# Binder variants against a Pseudomonadota ferredoxin

The target is a ferredoxin from Pseudomonadota.

Target sequence: MYVILTSKPGQFRTELAPGMAQVEAYDYLFYGRKRAGFVVASIEHEVKVRVIDESADEPVVNLVPSKFLEKFDTLAAARAQLESLSHFGSMDIQLVKQ

Starting binder sequence: QNLFGPGYKFIGTEPPKPKDGKRKVVMFLIAREKKTNNLAIQHLYIENGKHYALTTTYDQELDEDLEVETVEITKKEMQEKIDLALFVDNQ

Folding the sequences together gives this model.
Amino acid sequence: MYVILTSKPGQFRTELAPGMAQVEAYDYLFYGRKRAGFVVASIEHEVKVRVIDESADEPVVNLVPSKFLEKFDTLAAARAQLESLSHFGSMDIQLVKQ
Amino acid sequence: QNLFGPGYKFIGTEPPKPKDGKRKVVMFLIAREKKTNNLAIQHLYIENGKHYALTTTYDQELDEDLEVETVEITKKEMQEKIDLALFVDNQ
Repeated sequence: MYVILTSKPGQFRTELAPGMAQVEAYDYLFYGRKRAGFVVASIEHEVKVRVIDESADEPVVNLVPSKFLEKFDTLAAARAQLESLSHFGSMDIQLVKQ
Repeated sequence: QNLFGPGYKFIGTEPPKPKDGKRKVVMFLIAREKKTNNLAIQHLYIENGKHYALTTTYDQELDEDLEVETVEITKKEMQEKIDLALFVDNQ
């Protein structure tokens, strides 16, 4: 089973939890500028994921149960979902594997 | 309810997987409600040509699902939420 974790620079950061392992990472570029990062992670069991709000002077940690995250049966399914985010009309959007 | 409005702090988004049923989930939004510290976890989906927002209110202090509500929204409202979640500069 796989999940996709999202971070946006200066807004929030999502951390891997015990029971998860990073498999792939991608930068989401809007007109050449990074707007988000995506991590495709394997997940062995449900966990609470730390979503850290970094938009204020002091970070605020939120605990998000992974039961709310969409699960992908295959790595290919997770990749296909990320690729769908690059198709917004005429906008210059790129998904760059790290 | 507007997770980008003054009663909420937008704190995350997740790309959803396509459903293999009649419901196409387009995006997840996650926000913290300032008054309660509860999370609002909102699934944006399309079903039978109509646009919906399904919101789960989650008490992160008690680890408890409090409320689930579905509201029909317009295509324009859904696109605005997607644009804010993906493209808003964090300046």

All structures and binding effects described here are computed, and none has been measured.

## Trial 1: Lys9→Arg/Ile30→Ala/Ile41→Gln

Three binder strands change at once. Lys9 lies against target Asp53 and hydrogen-bonds to target Ser55, while Ile30 and Ile41 touch target Val64 and Phe68, respectively.

Predicted binding is far weaker, and the starting design stays. The variant cannot be placed reliably on the target, so its contacts are unknown. Removing both isoleucines from a hydrophobic surface is a plausible cause, though no edit is isolated.

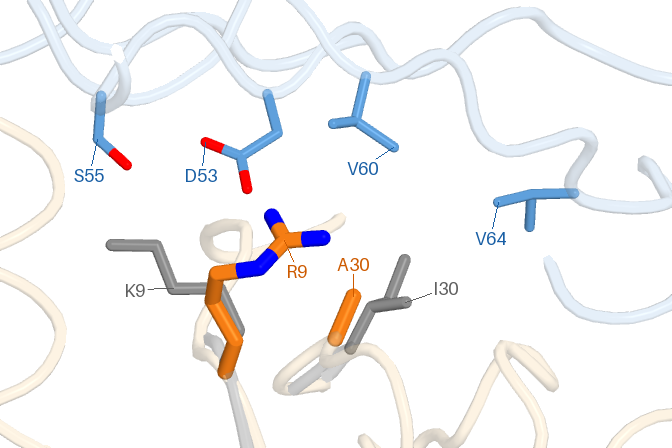
Lys9→Arg and Ile30→Ala, laid onto the earlier pose near target Asp53, Ser55 and Val64, with old side chains gray, new ones orange and target residues blue. Each close-up shows one of several predicted models, with close polar atoms joined by dashes; the text goes by what most predictions agree on, which may be fewer bonds.

## Trial 2: Glu14→Ser

Glu14, in the binder's first strand, rests against target Leu69.

The edit is computed to be favorable and is carried forward. Serine hydrogen-bonds to the backbone of target Ile4. That bond may help, but the gain could equally come from removing a charge beside a hydrophobic side chain.

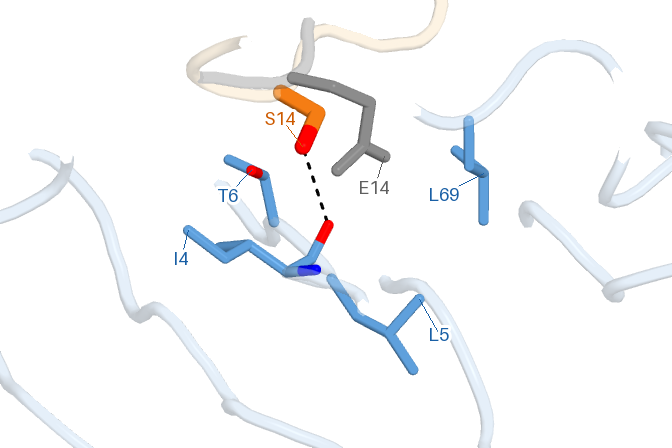
Glu14→Ser with target Ile4, Thr6 and Leu69.

## Trial 3: Lys9→Leu/Gly12→Val/Ser14→Asn

In the binder's first strand, Lys9 forms a salt bridge with target Asp53 and a hydrogen bond with Ser55. Gly12 grazes target Phe12, and Ser14 bonds to target Ile4.

Predicted binding is about level with the best design so far, and the edits are dropped. The pose shifts: leucine meets target Phe12 and Val51, valine reaches Leu85, and asparagine hydrogen-bonds to Glu70. Lost contacts with target Thr6 and Asn62 may offset these gains.

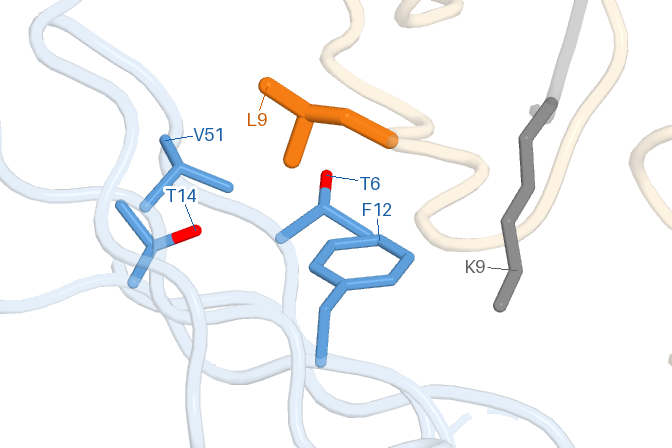
Lys9→Leu near target Phe12 and Val51, with the old binder laid onto the new pose.

## Trial 4: Pro18→Lys/His43→Gln

The binder's loop residue Pro18 touches target Gln81, and His43, in the third strand, hydrogen-bonds to the backbone of target Phe68.

The pair is computed to be neutral and is not kept. Both contacts fade, while binder Phe10 and Asn90 pick up target Lys8 and Gly10, perhaps in compensation.

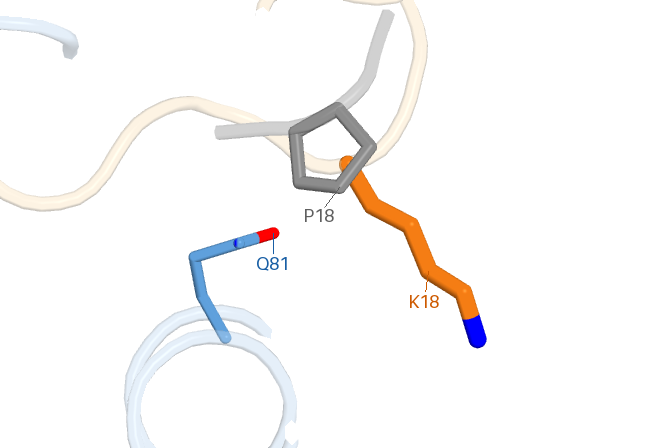
Pro18→Lys beside target Gln81.

## Trial 5: Ser14→Thr/Pro16→His/Lys19→His

Binder Ser14 bonds to target Ile4. In the following loop, the Pro16 backbone bonds to target Gln81, and Lys19 brushes target Glu70.

Predicted binding is essentially unchanged, so the best design so far stands. Both histidines hydrogen-bond to target Glu70, but threonine lacks the Ile4 bond and binder Pro18 leaves target Gln81. Exposed hydrogen bonds compete with water, which may limit their value.

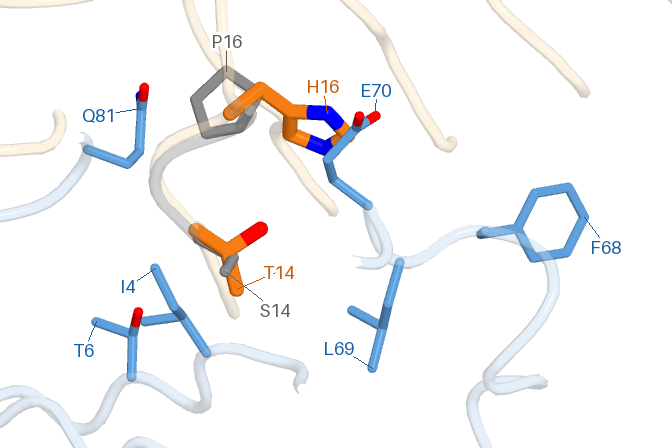
Pro16→His and Ser14→Thr with target Ile4, Glu70 and Gln81.

## Trial 6: Ile11→Met

Ile11, in the binder's first strand, contacts target Asn62.

The edit makes little predicted difference and is set aside. The longer methionine also reaches target Val51, but binder Lys9 loses its salt bridge and Ser14 its hydrogen bond, suggesting an even trade.

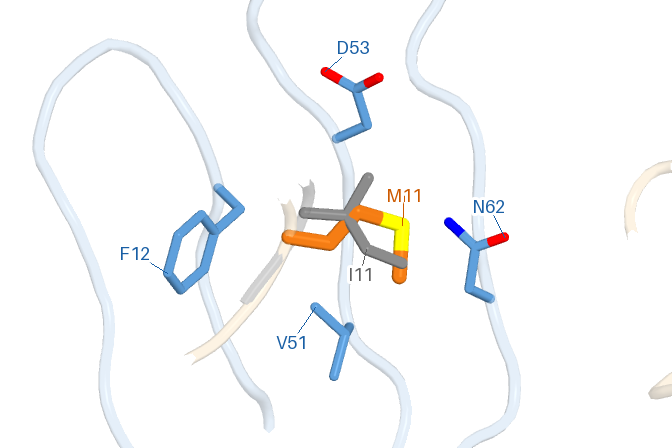
Ile11→Met with target Val51, Asp53 and Asn62.

## Trial 7: Pro16→Gly/Asp83→Phe

Binder Pro16 bonds through its backbone to target Gln81. Asp83, on the binder's helix, has no lasting contact with the target.

The pair is predicted to boost binding greatly, and both edits are kept. Phenylalanine settles against target Phe88 and Met91, while glycine only skims Glu70, Phe72 and Gln81. Binder His43 also gains packing with target Phe68. Replacing a charge with an aromatic ring beside a hydrophobic patch seems the likeliest reason, though a freer loop may contribute.

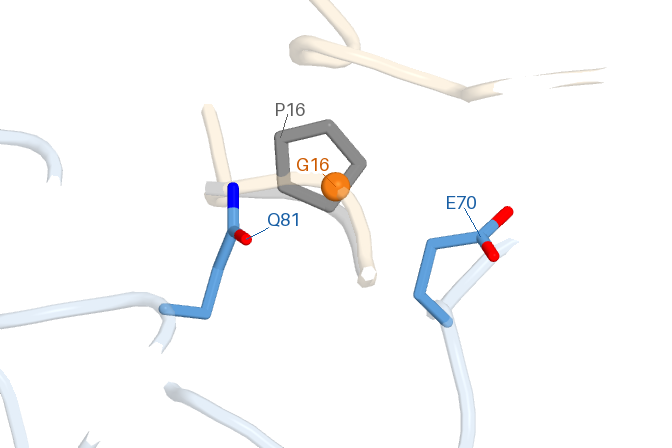
Pro16→Gly with target Glu70 and Gln81.

## Trial 8: Leu39→Phe/Asp89→Leu/Asn90→Leu

Leu39, in the binder's third strand, touches target Asn62. In the binder's tail, Asp89 forms a salt bridge with target Arg35, and both Asp89 and Asn90 hydrogen-bond to target Gln11.

The combination is computed to be unfavorable and is dropped. Phenylalanine spreads across target Asn62 to Pro65, and the leucines reach target aromatics including Tyr28, Phe30 and Phe38. This packing may not repay the loss of the tail's polar contacts and of binder Thr13's bond to target Thr6.

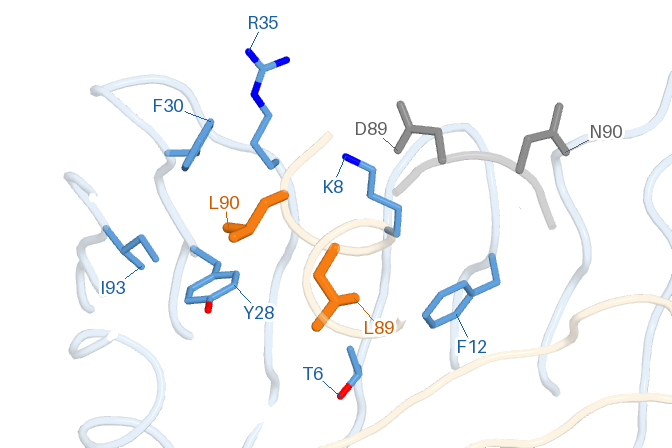
Asp89→Leu and Asn90→Leu near target Tyr28, Phe30 and Arg35, with the old binder laid onto the new pose.

## Trial 9: Lys17→Arg/Gln91→Asp

The binder's loop residue Lys17 lies along target Glu70 and Phe72, and its terminal Gln91 just reaches target Gln11.

Predicted binding is weaker, and neither edit is kept. Arginine retains the packing and adds a salt bridge with target Glu70 and a bond to the Lys71 backbone, while aspartate holds no stable contact. These contacts do not explain the decline.

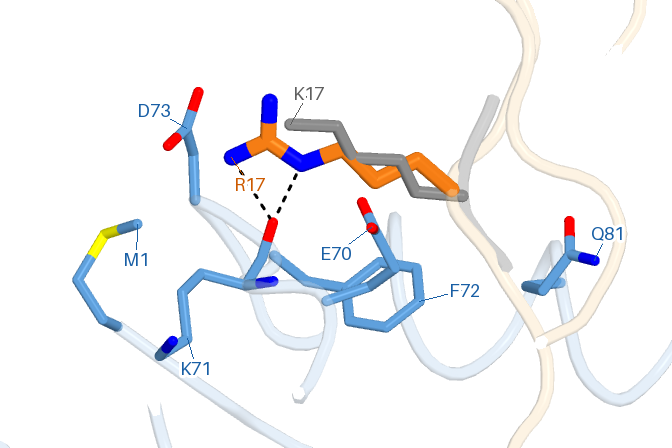
Lys17→Arg with target Glu70, Lys71 and Phe72.

## Trial 10: Gly12→Phe/Tyr58→Ile

Binder Gly12 lightly touches target Phe12 and Val51. Tyr58, in the fourth strand, covers target Pro65 and Phe68.

The edits are predicted to diminish binding and are discarded. The new ring contacts target Thr6, Phe12, Val51 and Leu69, and isoleucine keeps tyrosine's partners. Binder Lys9 and Thr13 lose packing, so the ring may disturb its own strand, although losing the tyrosine could also matter.

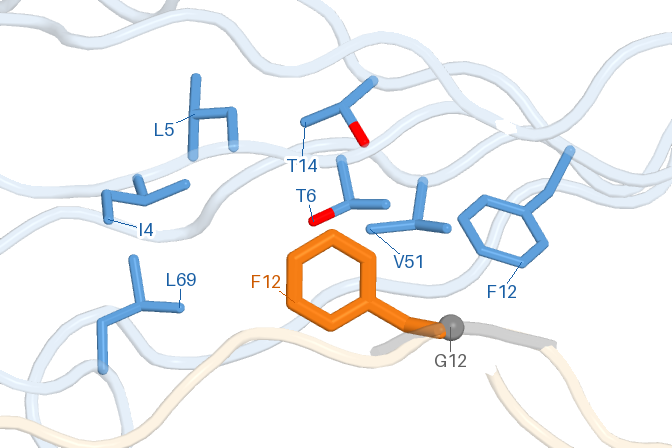
Gly12→Phe among target Thr6, Phe12, Val51 and Leu69.

## Trial 11: Val25→Ala/Asp63→Ala

Val25, in the binder's second strand, touches target Glu70. Asp63, in the fifth, forms a salt bridge with target Lys48.

Shortening both is computed to be unfavorable, so both stay as they were. The alanines scarcely reach the target, and the cost probably reflects the lost charge pair, the lost packing, or both.

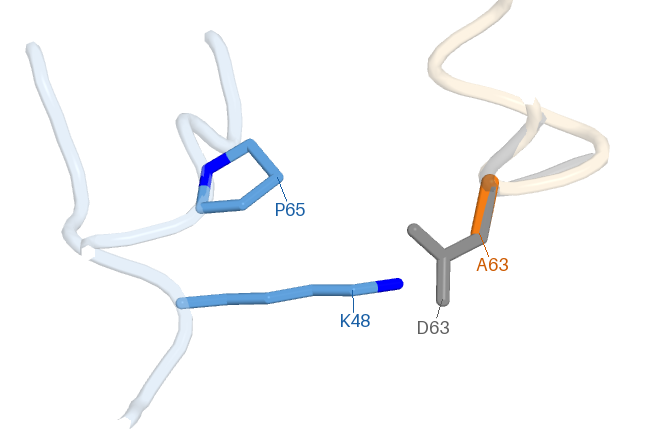
Asp63→Ala with target Lys48 and Pro65.

## Trial 12: Leu86→Gln

Leu86, on the binder's helix, leans on target Tyr28 and bonds through its backbone to target Lys8.

Predicted binding is weaker, and leucine is retained. Glutamine makes only glancing contacts, and binder Ile82 loses target Phe88. A hydrophobic side chain here probably helps seat the helix on the target's aromatic patch.

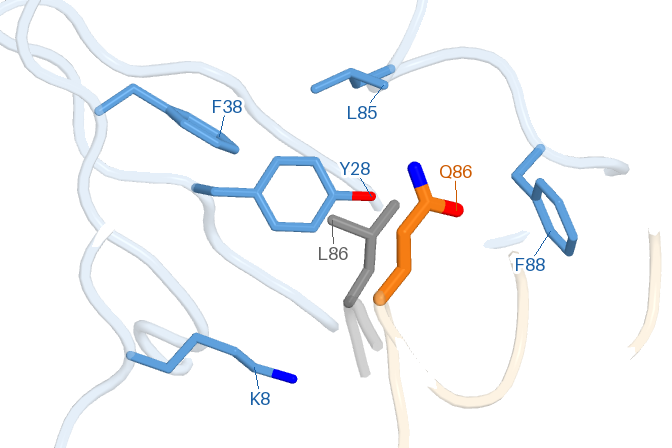
Leu86→Gln with target Lys8, Tyr28 and Phe88.

## Trial 13: Ile11→Met/Thr13→Leu/Phe28→Val

In the binder's first strand, Ile11 touches target Asn62, and Thr13 meets target Thr6 through packing and a backbone hydrogen bond. Phe28, in the second strand, contacts target Leu69.

Predicted binding is stronger, and all three edits join the best design so far. Methionine adds target Val51, leucine keeps Thr6 and adds Phe12, and valine makes little contact. Broader hydrophobic coverage by the first strand may be responsible. Ile11→Met alone is neutral in an earlier design, suggesting that the other edits or the combination matter.

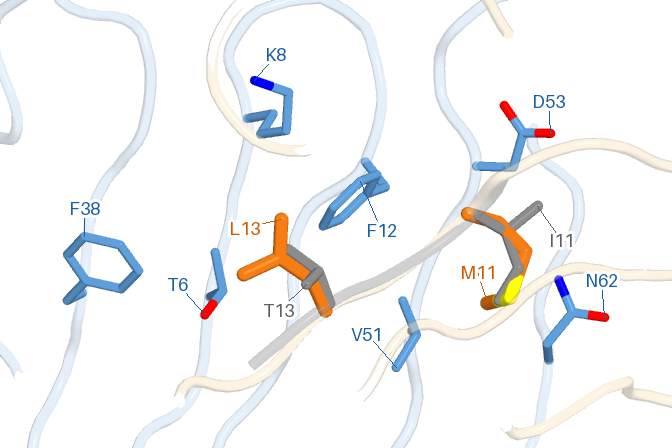
Thr13→Leu and Ile11→Met with target Thr6, Phe12, Val51 and Asn62.

## Trial 14: Gly12→Ala/Val28→Leu/Leu86→Gln

Binder Gly12 grazes target Phe12, and Val28 grazes target Phe68 and Glu70. Binder Leu86 contacts target Tyr28 and Lys8.

The set is computed to be strongly unfavorable and is dropped. Alanine adds little, leucine reaches target Leu69, and glutamine keeps its predecessor's contacts while hydrogen-bonding to Tyr28. Binder Leu13 loses target Phe12, and binder Ile82 again loses target Phe88. Given trial 12, glutamine probably accounts for part of the decline.

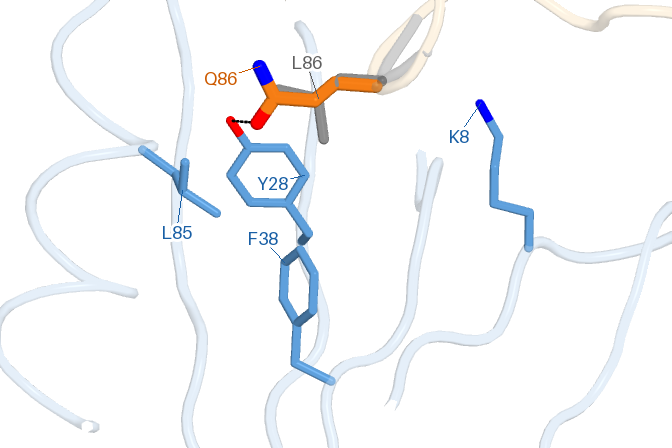
Leu86→Gln with target Lys8, Tyr28, Phe38 and Leu85.

## Trial 15: Gly16→Phe/Asp65→Gly/Leu86→Asp

Binder Gly16 skims target Glu70, Phe72 and Gln81. Asp65, in the binder's fifth strand, pairs with target Lys67, and Leu86 rests on target Tyr28.

These edits are predicted to diminish binding sharply, and none is kept. Phenylalanine contacts target Glu70 and Gln81, but its loop neighbors lose target Phe72. Glycine removes the salt bridge, and aspartate hardly engages Tyr28. A charge at the aromatic patch is probably costly, though all three edits may contribute.

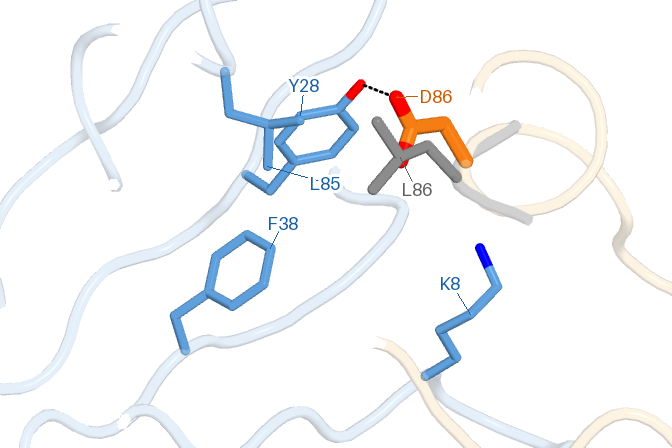
Leu86→Asp with target Lys8, Tyr28, Phe38 and Leu85.

## Trial 16: Gly12→Ile/Ile41→Tyr/Ile82→Leu

Binder Gly12 sits close to target Phe12, while Ile41 and Ile82 touch target Phe68 and Phe88, respectively.

Predicted binding is much weaker, leaving the best design so far unchanged. Tyrosine and leucine keep the same partners, and the new isoleucine meets target Thr6. Binder Leu13 trades Thr6 packing for target Phe68 and Leu69, and binder Met11 loses target Asn62. This rearrangement, or a poor fit of the larger, more polar tyrosine, could explain the result.

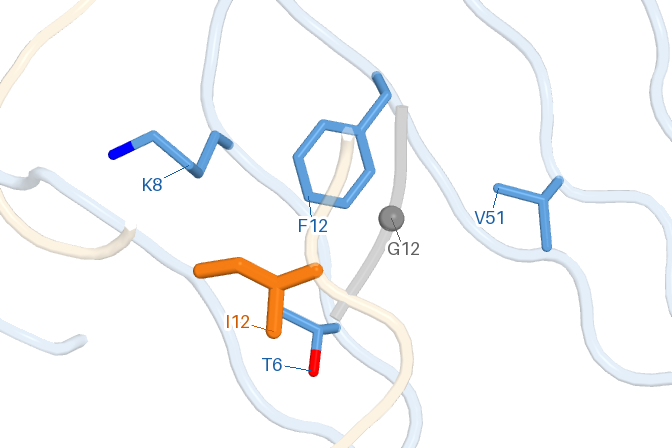
Gly12→Ile with target Thr6, Phe12 and Val51.

## Trial 17: Asp20→Leu

Asp20, in a binder loop, makes no persistent contact with the target.

The edit is computed to be unfavorable and is not kept. Leucine only brushes target Asp73, so the contacts offer little explanation. Aspartate may simply suit this loop better.

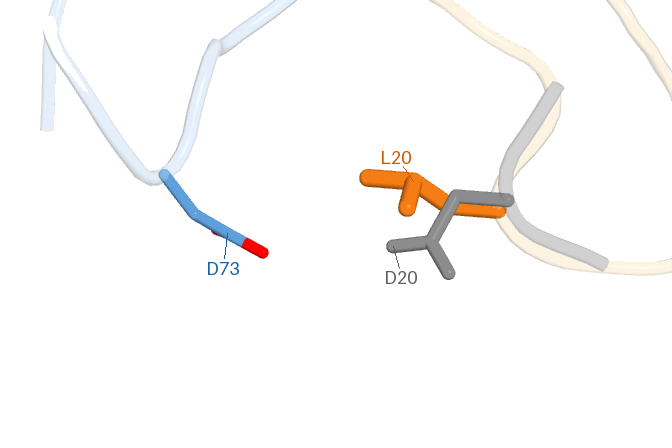
Asp20→Leu near target Asp73.

## The final design

The best design overall comes from trial 13 and carries Ile11→Met/Thr13→Leu/Glu14→Ser/Pro16→Gly/Phe28→Val/Asp83→Phe. Its predicted binding is far stronger than that of the starting design, and its interface is modelled with confidence.

Final binder sequence: QNLFGPGYKFMGLSPGKPKDGKRKVVMVLIAREKKTNNLAIQHLYIENGKHYALTTTYDQELDEDLEVETVEITKKEMQEKIFLALFVDNQ

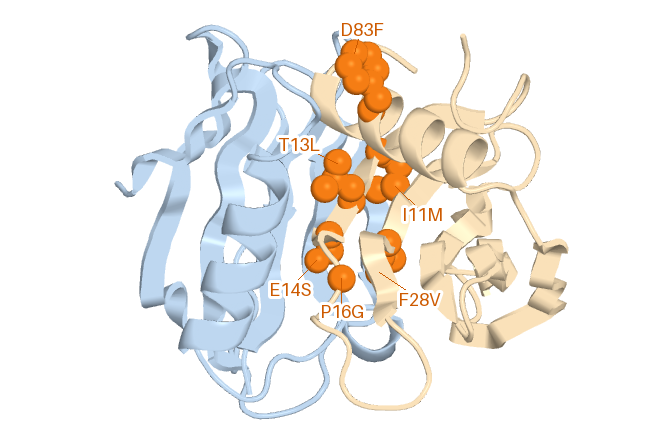
The final complex, with the target pale blue, the binder pale orange and side chains that differ from the start as orange spheres.

## What this target wants from a binder

The predictions favor a hydrophobic helix face, made of binder Ile82, Phe83, Leu86 and Phe87, against target Tyr28, Phe30, Phe88, Met91 and Ile93. Evidence is most direct at binder position 86, where glutamine alone is unfavorable. Phe83 accompanies the largest gain, together with Gly16.

Along the binder's first strand, they favor hydrophobic Met11 and Leu13 near target Val51 and Phe12, tested together with Val28, and a small, uncharged polar residue at 14. Glycine is the safest choice at 12: larger residues appear only in neutral or unfavorable variants, though never alone.

Across the binder's sheet, the favored design keeps Ile30, Ile41 and Tyr58 over target Val64, Pro65 and Phe68. It also keeps complementary charges, with binder Arg32, Asp63, Asp65 and Asp89 facing target Asp53, Lys48, Lys67 and Arg35, respectively.

The predictions argue against polar residues at binder position 86, leucine at 20, and combinations that strip away the sheet's isoleucines or the salt-bridging aspartates. Extra contacts are an unreliable guide, since several variants gain them while predicted binding stays level or weakens.